User: Which surface of this Roseateles glutaredoxin does the antibody Fv cover?

Target: MNTFRKTWLPLIVVAALAWGAAWGLRSWQAADQASRLQAAVKPGDIVMLSSTTCYFCAKARSWLNAHAVPHRECFIETDAACLAQFQALQAQGTPTFVVRGRRVVGFDREAILAALEP

Starting Fv: VH: EVQLVQSGAEVKKPGASVKVSCKASGYTSTQYYFYWVRQAPGQGLEWIGEIYNLDGDANFNEKFKSRATLTVDTSTSTAYLELSSLRSEDTAVYYCARQDFEVYWGQGTLVTVSS VL: DIQMTQSPSSLSASVGDRVTITCKASQNIKGFLAWFQQKPGKAPKGLIRSADILESGVPSRFSGSGSGTDFTLTISSLQPEDFATYYCQQYYDDPYTFGQGTKVEIK

Predicted complex (target, then binder):
């Protein structure tokens, strides 16, 4: 076996294992974070200012429902208080979230999760 | 303008798998969903599932969840539907669609499952 | 799953007729409803989104109405190119189910 194989083959194997371990750790951390967040979210923590013309509002609803995350949704077209809140936040589009009082623009799952952190 | 081009017709035996591709072209947005619909001969439209292009998050009609796999290759803007354990009832035209603000449809892919 | 029931399943009409197709959802879907037109051998084409918003390039003789569970597609004066099958689809929550379709035929 030449010197190249003795030096590079072990490194290639270690790199492959590190990639596999990194992928596994990321997947486990995501699942663990979602589970803890689902358990910590209380009614009223997440409000979605929504619109019936908004495709991503439907996606956000599906995502929240799929993970059993408590939330309230209001529609700016039919709910005057919802429209007033949307305007007071100077929101530029739907969905706009209010997560424990913090504004999150758009369906940004990472930003929603971050706003749930103490 | 967004255009969706699907792979060609397939003939499969019961128990096999099929993988249908759907390539999007036309530069509009970087964030979108691909969704899949099928239509058996003489029948209506049936929603199979969808996939978000950026993170591969997929949702399925429960009817297909155990047999369907959705993937997306963002470097080629191509979505894939793989349906396994095919039965004769799976004979249909399979459509991909991409939904941003409006809906764009592929031309359809006929999959025939016969002995 | 949200069931979508269209009525009628088929109808025959003459050019110039007013055509009305209804779609009923098994639960409240607010305004998250789309209408599609499909001609034989073709992919579906979007007509209406959000229950009452016409898609780009759709003739004004098409209109949609309703919210909650009861929705209507109306063609005010049927034209020869309108003979097709029409589908409603809810997109309030997955799976995004379709109605069974309404075939509009020439009388």
């Amino acid at each position: 076996m030449n010197t190249f194989r003795k030096t590079w083959l072990p490194l290639i194997v270690v790199a492959a294992l590190a990639w596999g371990a990194a992928w596994g750790l990321r997947s486990w951390q995501a699942a663990d974070q979602a589970s803890r967040l689902q358990a910590a979210v209380k009614p009223g923590d997440i409000v979605m200012l929504s619109s019936t013309t908004c495709y991503f509002c439907a996606k956000a609803r599906s995502w929240l429902n799929a993970h059993a995350v408590p939330h309230r949704e209001c529609f700016i077209e039919t709910d005057a208080a919802c429209l007033a809140q949307f305007q007071a936040l100077q929101a530029q589009g739907t969905p706009t979230f209010v997560v424990r009082g913090r504004r999150v623009v758009g369906f940004d799952r990472e930003a929603i999760l971050a706003a749930l952190e103490p | 303008e967004v255009q969706l081009v699907q792979s060609g017709a397939e003939v499969k035996k019961p128990g096999a798998s099929v993988k249908v591709s759907c390539k999007a072209s036309g530069y509009t947005s970087t964030q979108y969903y691909f969704y899949w619909v099928r239509q058996a001969p003489g029948q209506g439209l049936e929603w199979i599932g969808e996939i978000y292009n950026l993170d591969g998050d997929a949702n399925f009609n429960e009817k297909f969840k155990s047999r369907a796999t959705l993937t997306v290759d963002t470097s080629t803007s191509t979505a894939y539907l793989e349906l396994s354990s095919l039965r004769s009832e799976d004979t249909a035209v399979y459509y991909c669609a991409r939904q941003d603000f409006e809906v764009y449809w592929g031309q359809g892919t006929l999959v025939t499952v016969s002995s | 799953d949200i069931q979508m029931t269209q009525s009628p399943s088929s109808l025959s009409a003459s050019v110039g007729d007013r055509v009305t197709i209804t779609c009923k959802a098994s639960q409240n879907i607010k305004g998250f409803l789309a209408w599609f037109q499909q001609k034989p051998g073709k992919a579906p084409k979007g007509l209406i989104r959000s229950a009452d918003i016409l898609e780009s390039g759709v003739p004004s003789r098409f209109s949609g109405s309703g919210s909650g569970t009861d929705f209507t597609l109306t063609i005010s004066s049927l034209q020869p190119e309108d003979f097709a099958t029409y589908y409603c689809q809810q997109y309030y929550d997955d799976p995004y189910t379709f109605g069974q379709g309404t075939k509009v035929e020439i009388k």

Advisor: It covers a loop carrying T52 and T53, the helix from Y55 to N65, and nearby F75 and R109. The heavy chain (HC) meets target Y55, K59 and R109, while the light chain (LC) covers the rest and shares K59. Numbering runs sequentially along each chain. All structures here are computed, and every effect on binding is a model's judgment of the interface rather than a measurement.

User: What does the mutant HC S29F/LC F32W/LC Y96D do?

Advisor: Predicted binding is much weaker than for the starting design, and the model cannot place the mutant reliably. Originally, LC F32 nestles among target T52, A58, R61 and F75, LC Y96 lies against K59 and hydrogen-bonds to S62, and HC S29 has no stable contact. Either LC change could disturb the fit, but their effects cannot be separated here.

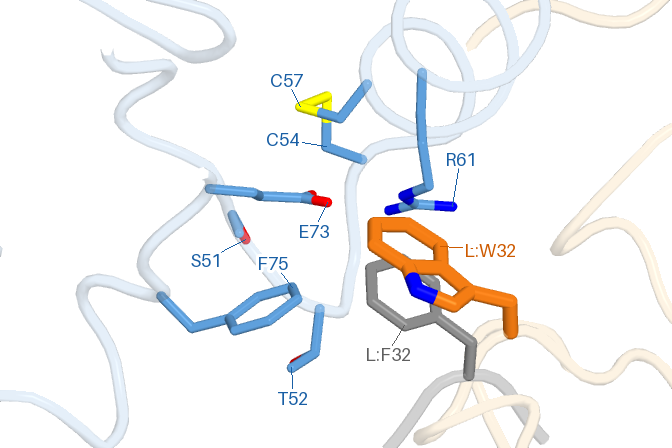
LC F32W near target T52, R61 and F75, with the old side chain gray, the new one orange and target residues blue. Each close-up shows one of several predicted models, with close polar atoms joined by dashes; the text counts only contacts that most of the models share.

User: What about LC F32Y/S50N/D93T?

Advisor: The combination is predicted to be deleterious, leaving the binding geometry uncertain. Besides adding a hydroxyl to the LC F32 ring, it alters LC S50, which rests on target T53, and LC D93, which hydrogen-bonds to S62 and N65. Any of these could contribute.

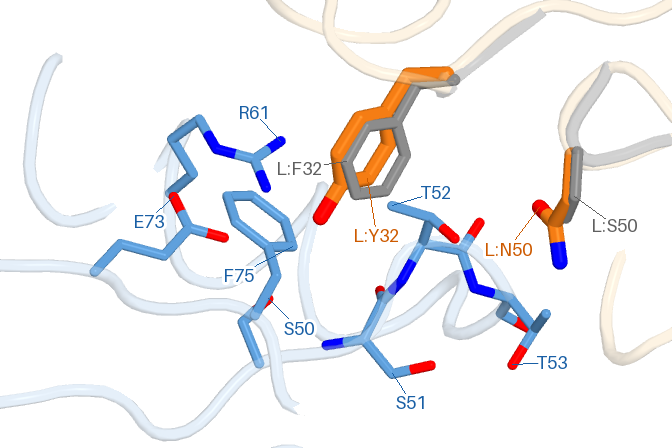
LC F32Y/S50N overlaid on the earlier pose, near target T52, T53 and R61.

User: And LC I53T/Y91F/D93E?

Advisor: Predicted binding is weaker, with no dependable structure. LC I53 has no lasting target contact, and LC Y91 only grazes target A58. The longer glutamate might misalign the hydrogen bonds of LC D93, though this mutant does not isolate that effect.

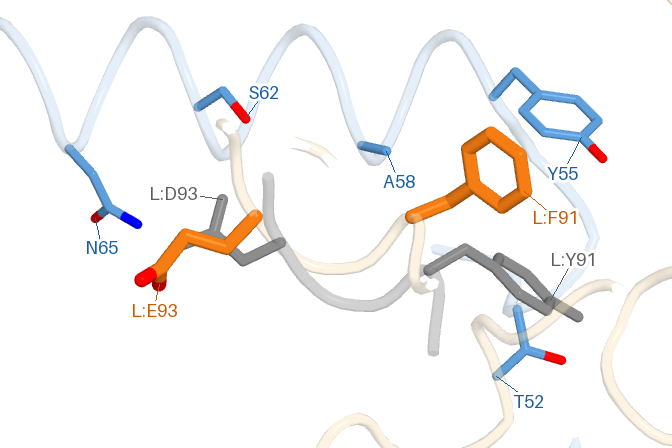
LC Y91F/D93E beside target A58, S62 and N65.

User: How does LC F32W fare alone?

Advisor: It is predicted to be strongly deleterious, and the Fv no longer settles into a clear position. Tryptophan remains aromatic, but its double ring is probably too large for the space phenylalanine fills between target T52, A58, R61 and F75.

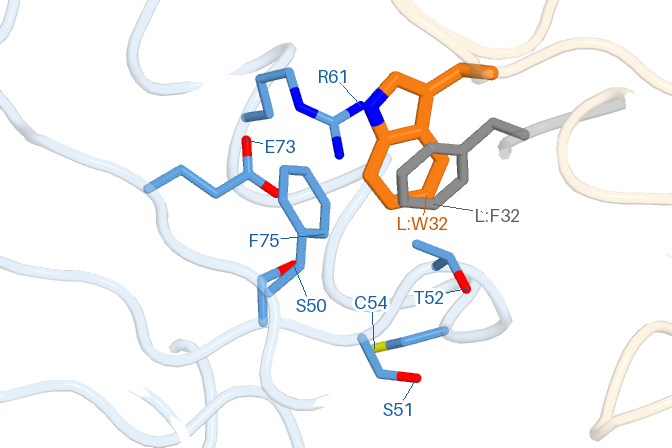
LC F32W among target T52, C54, R61 and F75.

User: What happens with HC Q99W/HC D100M/LC D93H?

Advisor: Predicted binding is far weaker, without a trustworthy placement. In the starting design, HC Q99 leans on target Y55 and HC D100 just brushes it. The mutant adds bulk there, removes two negative charges and replaces the LC partner of target S62 and N65, so several causes are plausible.

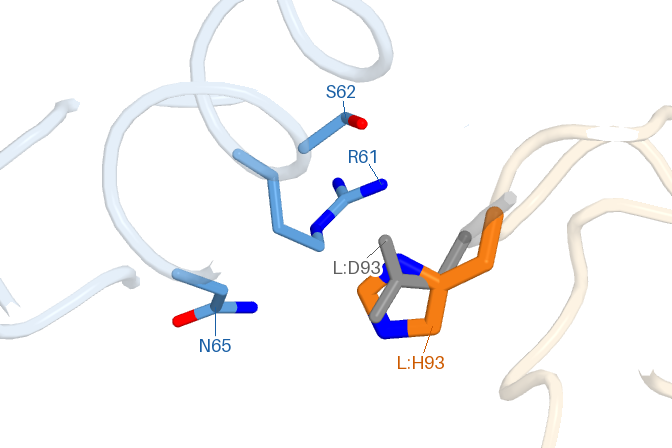
LC D93H near target R61, S62 and N65.

User: What does HC Y33F do?

Advisor: It is predicted to be neutral. Tyrosine lies against target K59, and phenylalanine keeps that contact while also touching F56. The hydroxyl therefore seems dispensable here. With no clear gain, the starting design remains the best design so far.

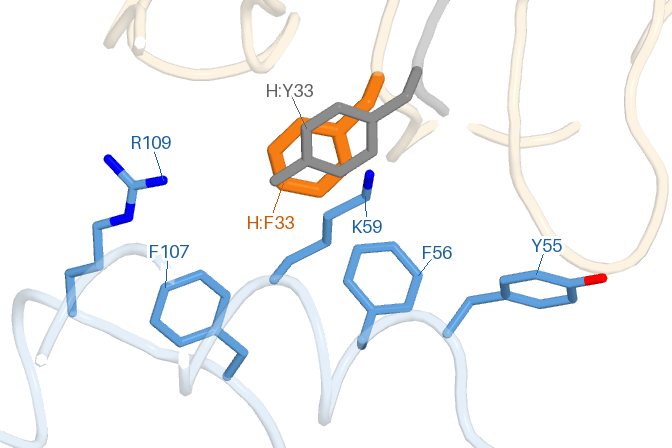
HC Y33F near target F56 and K59.

User: And HC Y52S/LC K30I/LC F32L?

Advisor: Together they are predicted to be highly deleterious, and the arrangement of the complex becomes unclear. HC Y52 originally skims target R109, while LC K30 rests on T52 and F75 alongside LC F32. Reshaping both LC residues may spoil that shared packing, although the HC mutation could also matter.

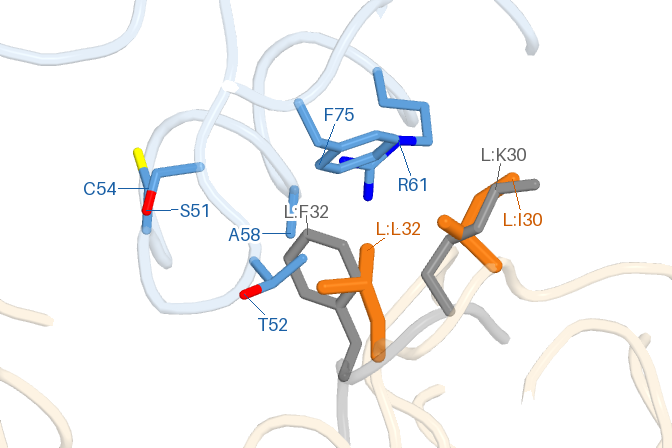
LC K30I/F32L beside target T52, R61 and F75.

User: What about LC F32E?

Advisor: Predicted binding is much weaker, and no convincing complex emerges. Glutamate could in principle pair with target R61, but it gives up the ring that also covers T52, A58 and F75. This spot appears to need a nonpolar shape more than a complementary charge.

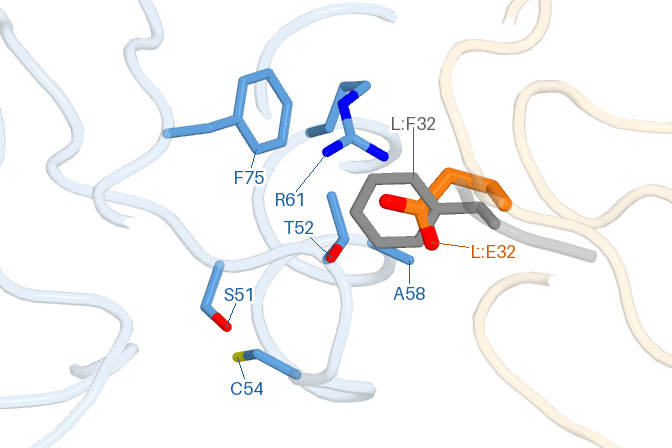
LC F32E superimposed on the earlier pose, near target T52, A58, R61 and F75.

User: How does HC Y33I compare?

Advisor: It is predicted to be strongly deleterious, with the Fv's position unresolved. Since phenylalanine is tolerated here, hydrophobicity alone seems insufficient. A flat ring probably lies along target K59 in a way that short, branched isoleucine cannot.

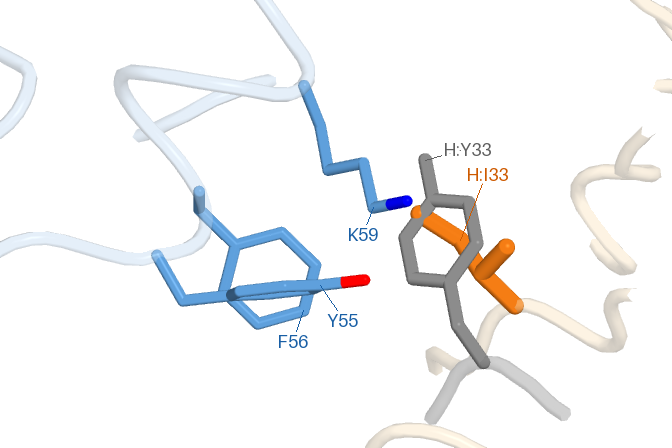
HC Y33I near target Y55, F56 and K59.

User: What follows from LC Y92E?

Advisor: Predicted binding is weaker, and the modelled complex is unreliable. LC Y92 lies against target R61 and hydrogen-bonds to it through the backbone. Glutamate retains those backbone atoms and offers an opposite charge, so losing the ring's packing is the likelier problem.

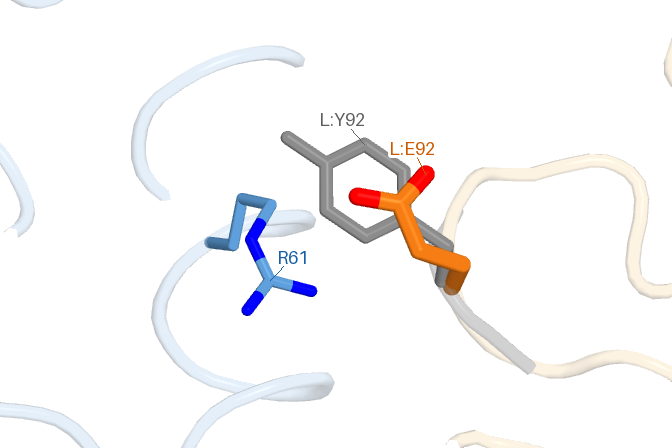
LC Y92E beside target R61.

User: And HC Y33F/HC Q99S/LC F32P?

Advisor: This mutant is predicted to be deleterious and has no well-defined placement. HC Y33F is neutral alone, which points toward the other two. Serine may fall short of target Y55, while proline removes the LC ring beside R61 and F75 and constrains the backbone.

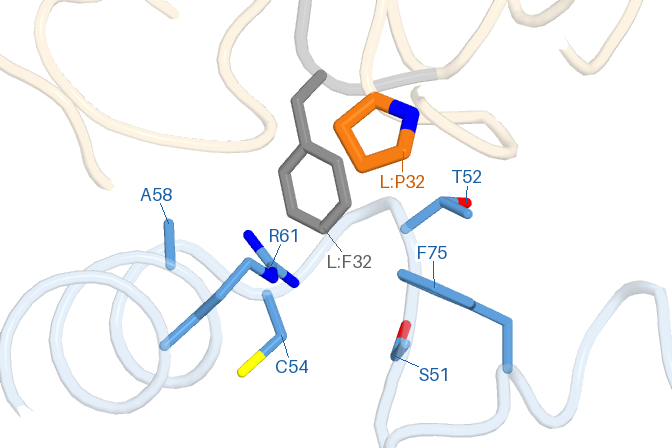
LC F32P near target T52, A58, R61 and F75.

User: What does HC Y52D do?

Advisor: It is predicted to be beneficial. Tyrosine only skims target R109, whereas aspartate forms a salt bridge with it, joining HC D55 and D57 around that positive side chain. HC Q31 also gains contact with target F56. Replacing a marginal contact with a charge pair probably explains the gain, and this mutant becomes the best design so far.

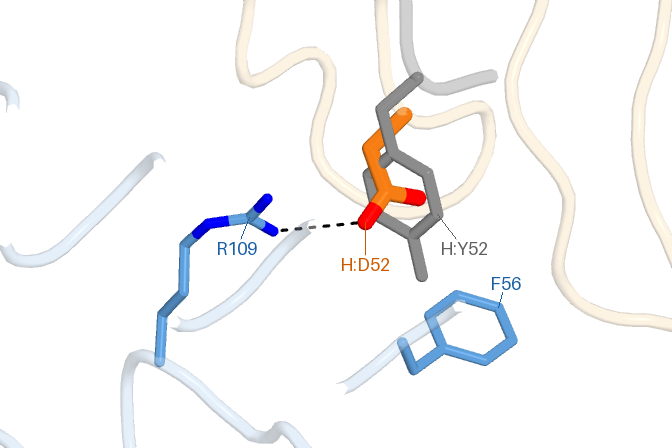
HC Y52D near target F56 and R109.

User: What happens on adding HC D55N to that?

Advisor: Predicted binding is weaker. The salt bridge from HC D55 to target R109 gives way to glancing contacts with R109 and R26. Target R109 also loses its salt bridge with HC D52, a hydrogen bond with HC Y33 and packing with HC D57. Asparagine is similar in size but uncharged, so the charge apparently holds this network together.

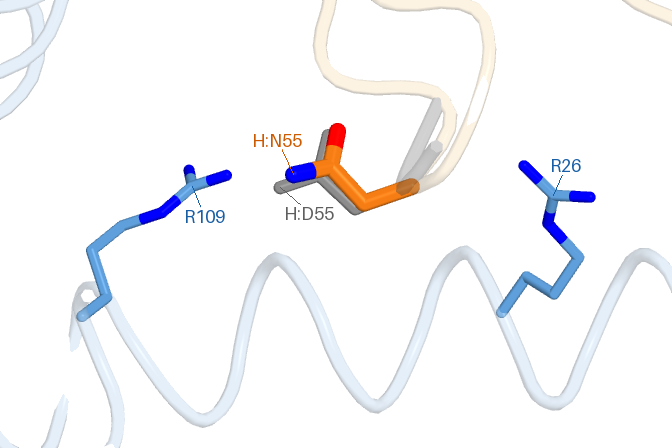
HC D55N near target R26 and R109, with the previous binder overlaid on the new pose.

User: How does LC F32W fare on the HC Y52D background?

Advisor: Again it is predicted to be strongly deleterious, with no secure placement. The added HC salt bridge does not seem to offset disturbing the LC fit against target T52, A58, R61 and F75.

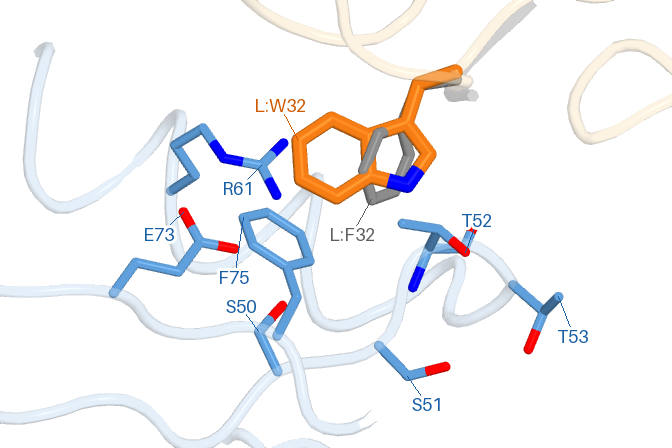
LC F32W laid over the earlier pose, near target T52, R61 and F75.

User: What about LC Y92Q?

Advisor: Predicted binding is far weaker than for the best design so far, and the geometry is uncertain. Like glutamate, glutamine takes away the ring that rests on target R61. Both results suggest that a flexible polar side chain is a poor substitute, charged or not.

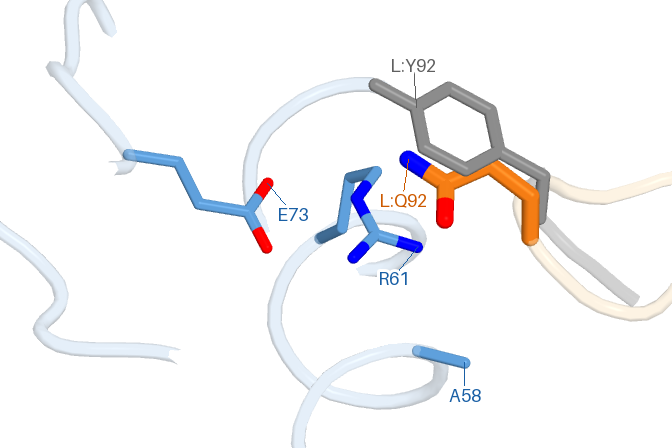
LC Y92Q overlaid on the earlier pose, near target A58, R61 and E73.

User: And HC Y33F/HC D57H/LC D94Y?

Advisor: The set is predicted to be strongly beneficial. HC F33 gives up tyrosine's hydrogen bond to target R109, keeps F56 and K59, and adds F107. HC H57 still lies against R109, without aspartate's salt bridge. LC Y94 sits against target S62, which aspartate hardly reaches.

Elsewhere, HC Q31 hydrogen-bonds to the target F107 backbone, HC D52 gains packing with R109, and LC R49 meets Y55. Broader packing plausibly outweighs the lost polar bonds, but no single mutation can be credited. All three join HC Y52D in the best design so far.

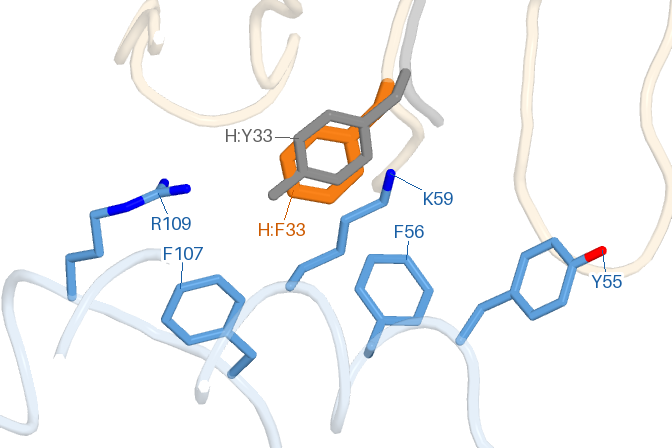
HC Y33F among target F56, K59, F107 and R109.

User: What does HC D55L do on that background?

Advisor: It is predicted to be highly deleterious. Leucine touches target R109 but cannot form aspartate's salt bridge. HC H57 also loses contact with R109, HC F33 with F107, and LC R49 with Y55. As with asparagine, removing this charge seems to loosen the interface beyond the mutated position.

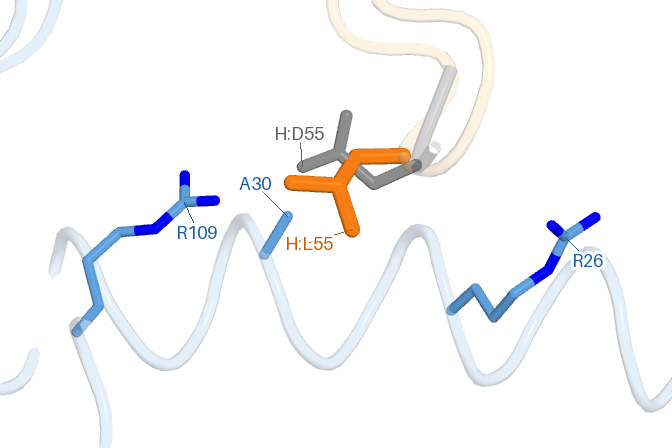
HC D55L near target R26, A30 and R109, with the previous binder superimposed on the new pose.

User: And LC D93Q?

Advisor: Predicted binding is much weaker. Aspartate sits against target N65 and hydrogen-bonds to it, whereas glutamine merely brushes N65 and S62. LC Y96 loses its packing on target K59, and a new hydrogen bond from LC S50 to the T52 backbone does not compensate. The short carboxylate probably suits this spot, consistent with the earlier mutants carrying threonine, glutamate or histidine.

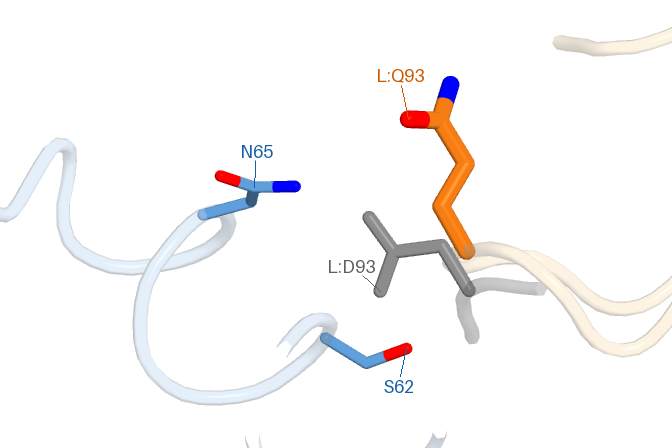
LC D93Q beside target S62 and N65.

User: Which design is best overall, and what does this target want from a binder?

Advisor: The best is HC Y33F/HC Y52D/HC D57H/LC D94Y. Its predicted binding is much stronger than the starting design's, although confidence in the modelled interface is only moderate.

Final Fv: VH: EVQLVQSGAEVKKPGASVKVSCKASGYTSTQYFFYWVRQAPGQGLEWIGEIDNLDGHANFNEKFKSRATLTVDTSTSTAYLELSSLRSEDTAVYYCARQDFEVYWGQGTLVTVSS VL: DIQMTQSPSSLSASVGDRVTITCKASQNIKGFLAWFQQKPGKAPKGLIRSADILESGVPSRFSGSGSGTDFTLTISSLQPEDFATYYCQQYYDYPYTFGQGTKVEIK

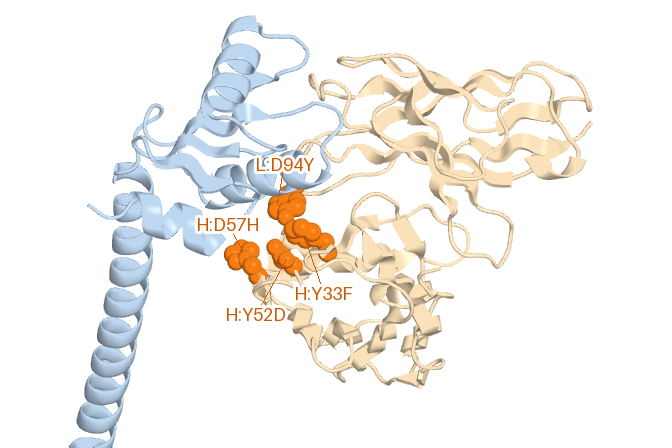
The whole final complex, with the target pale blue, the binder pale orange and side chains that differ from the start as orange spheres.

The predictions favor aspartates at HC 52 and HC 55 to pair with target R109, and at LC 93 to hydrogen-bond with N65. They also favor fitted aromatic rings: phenylalanine at LC 32 among target T52, A58, R61 and F75, tyrosine at LC 92 against R61, and phenylalanine or tyrosine at HC 33 against K59. HC H57 and LC Y94 are supported only as part of a combination. The model also retains HC E50 paired with target K59, HC Q99 on Y55 and LC Y96 on S62, though none is tested alone.

The changes to avoid, by these predictions, are enlarging or charging LC F32, removing the ring at HC 33 or LC 92, neutralizing HC D55, and replacing LC D93 with a longer, uncharged side chain.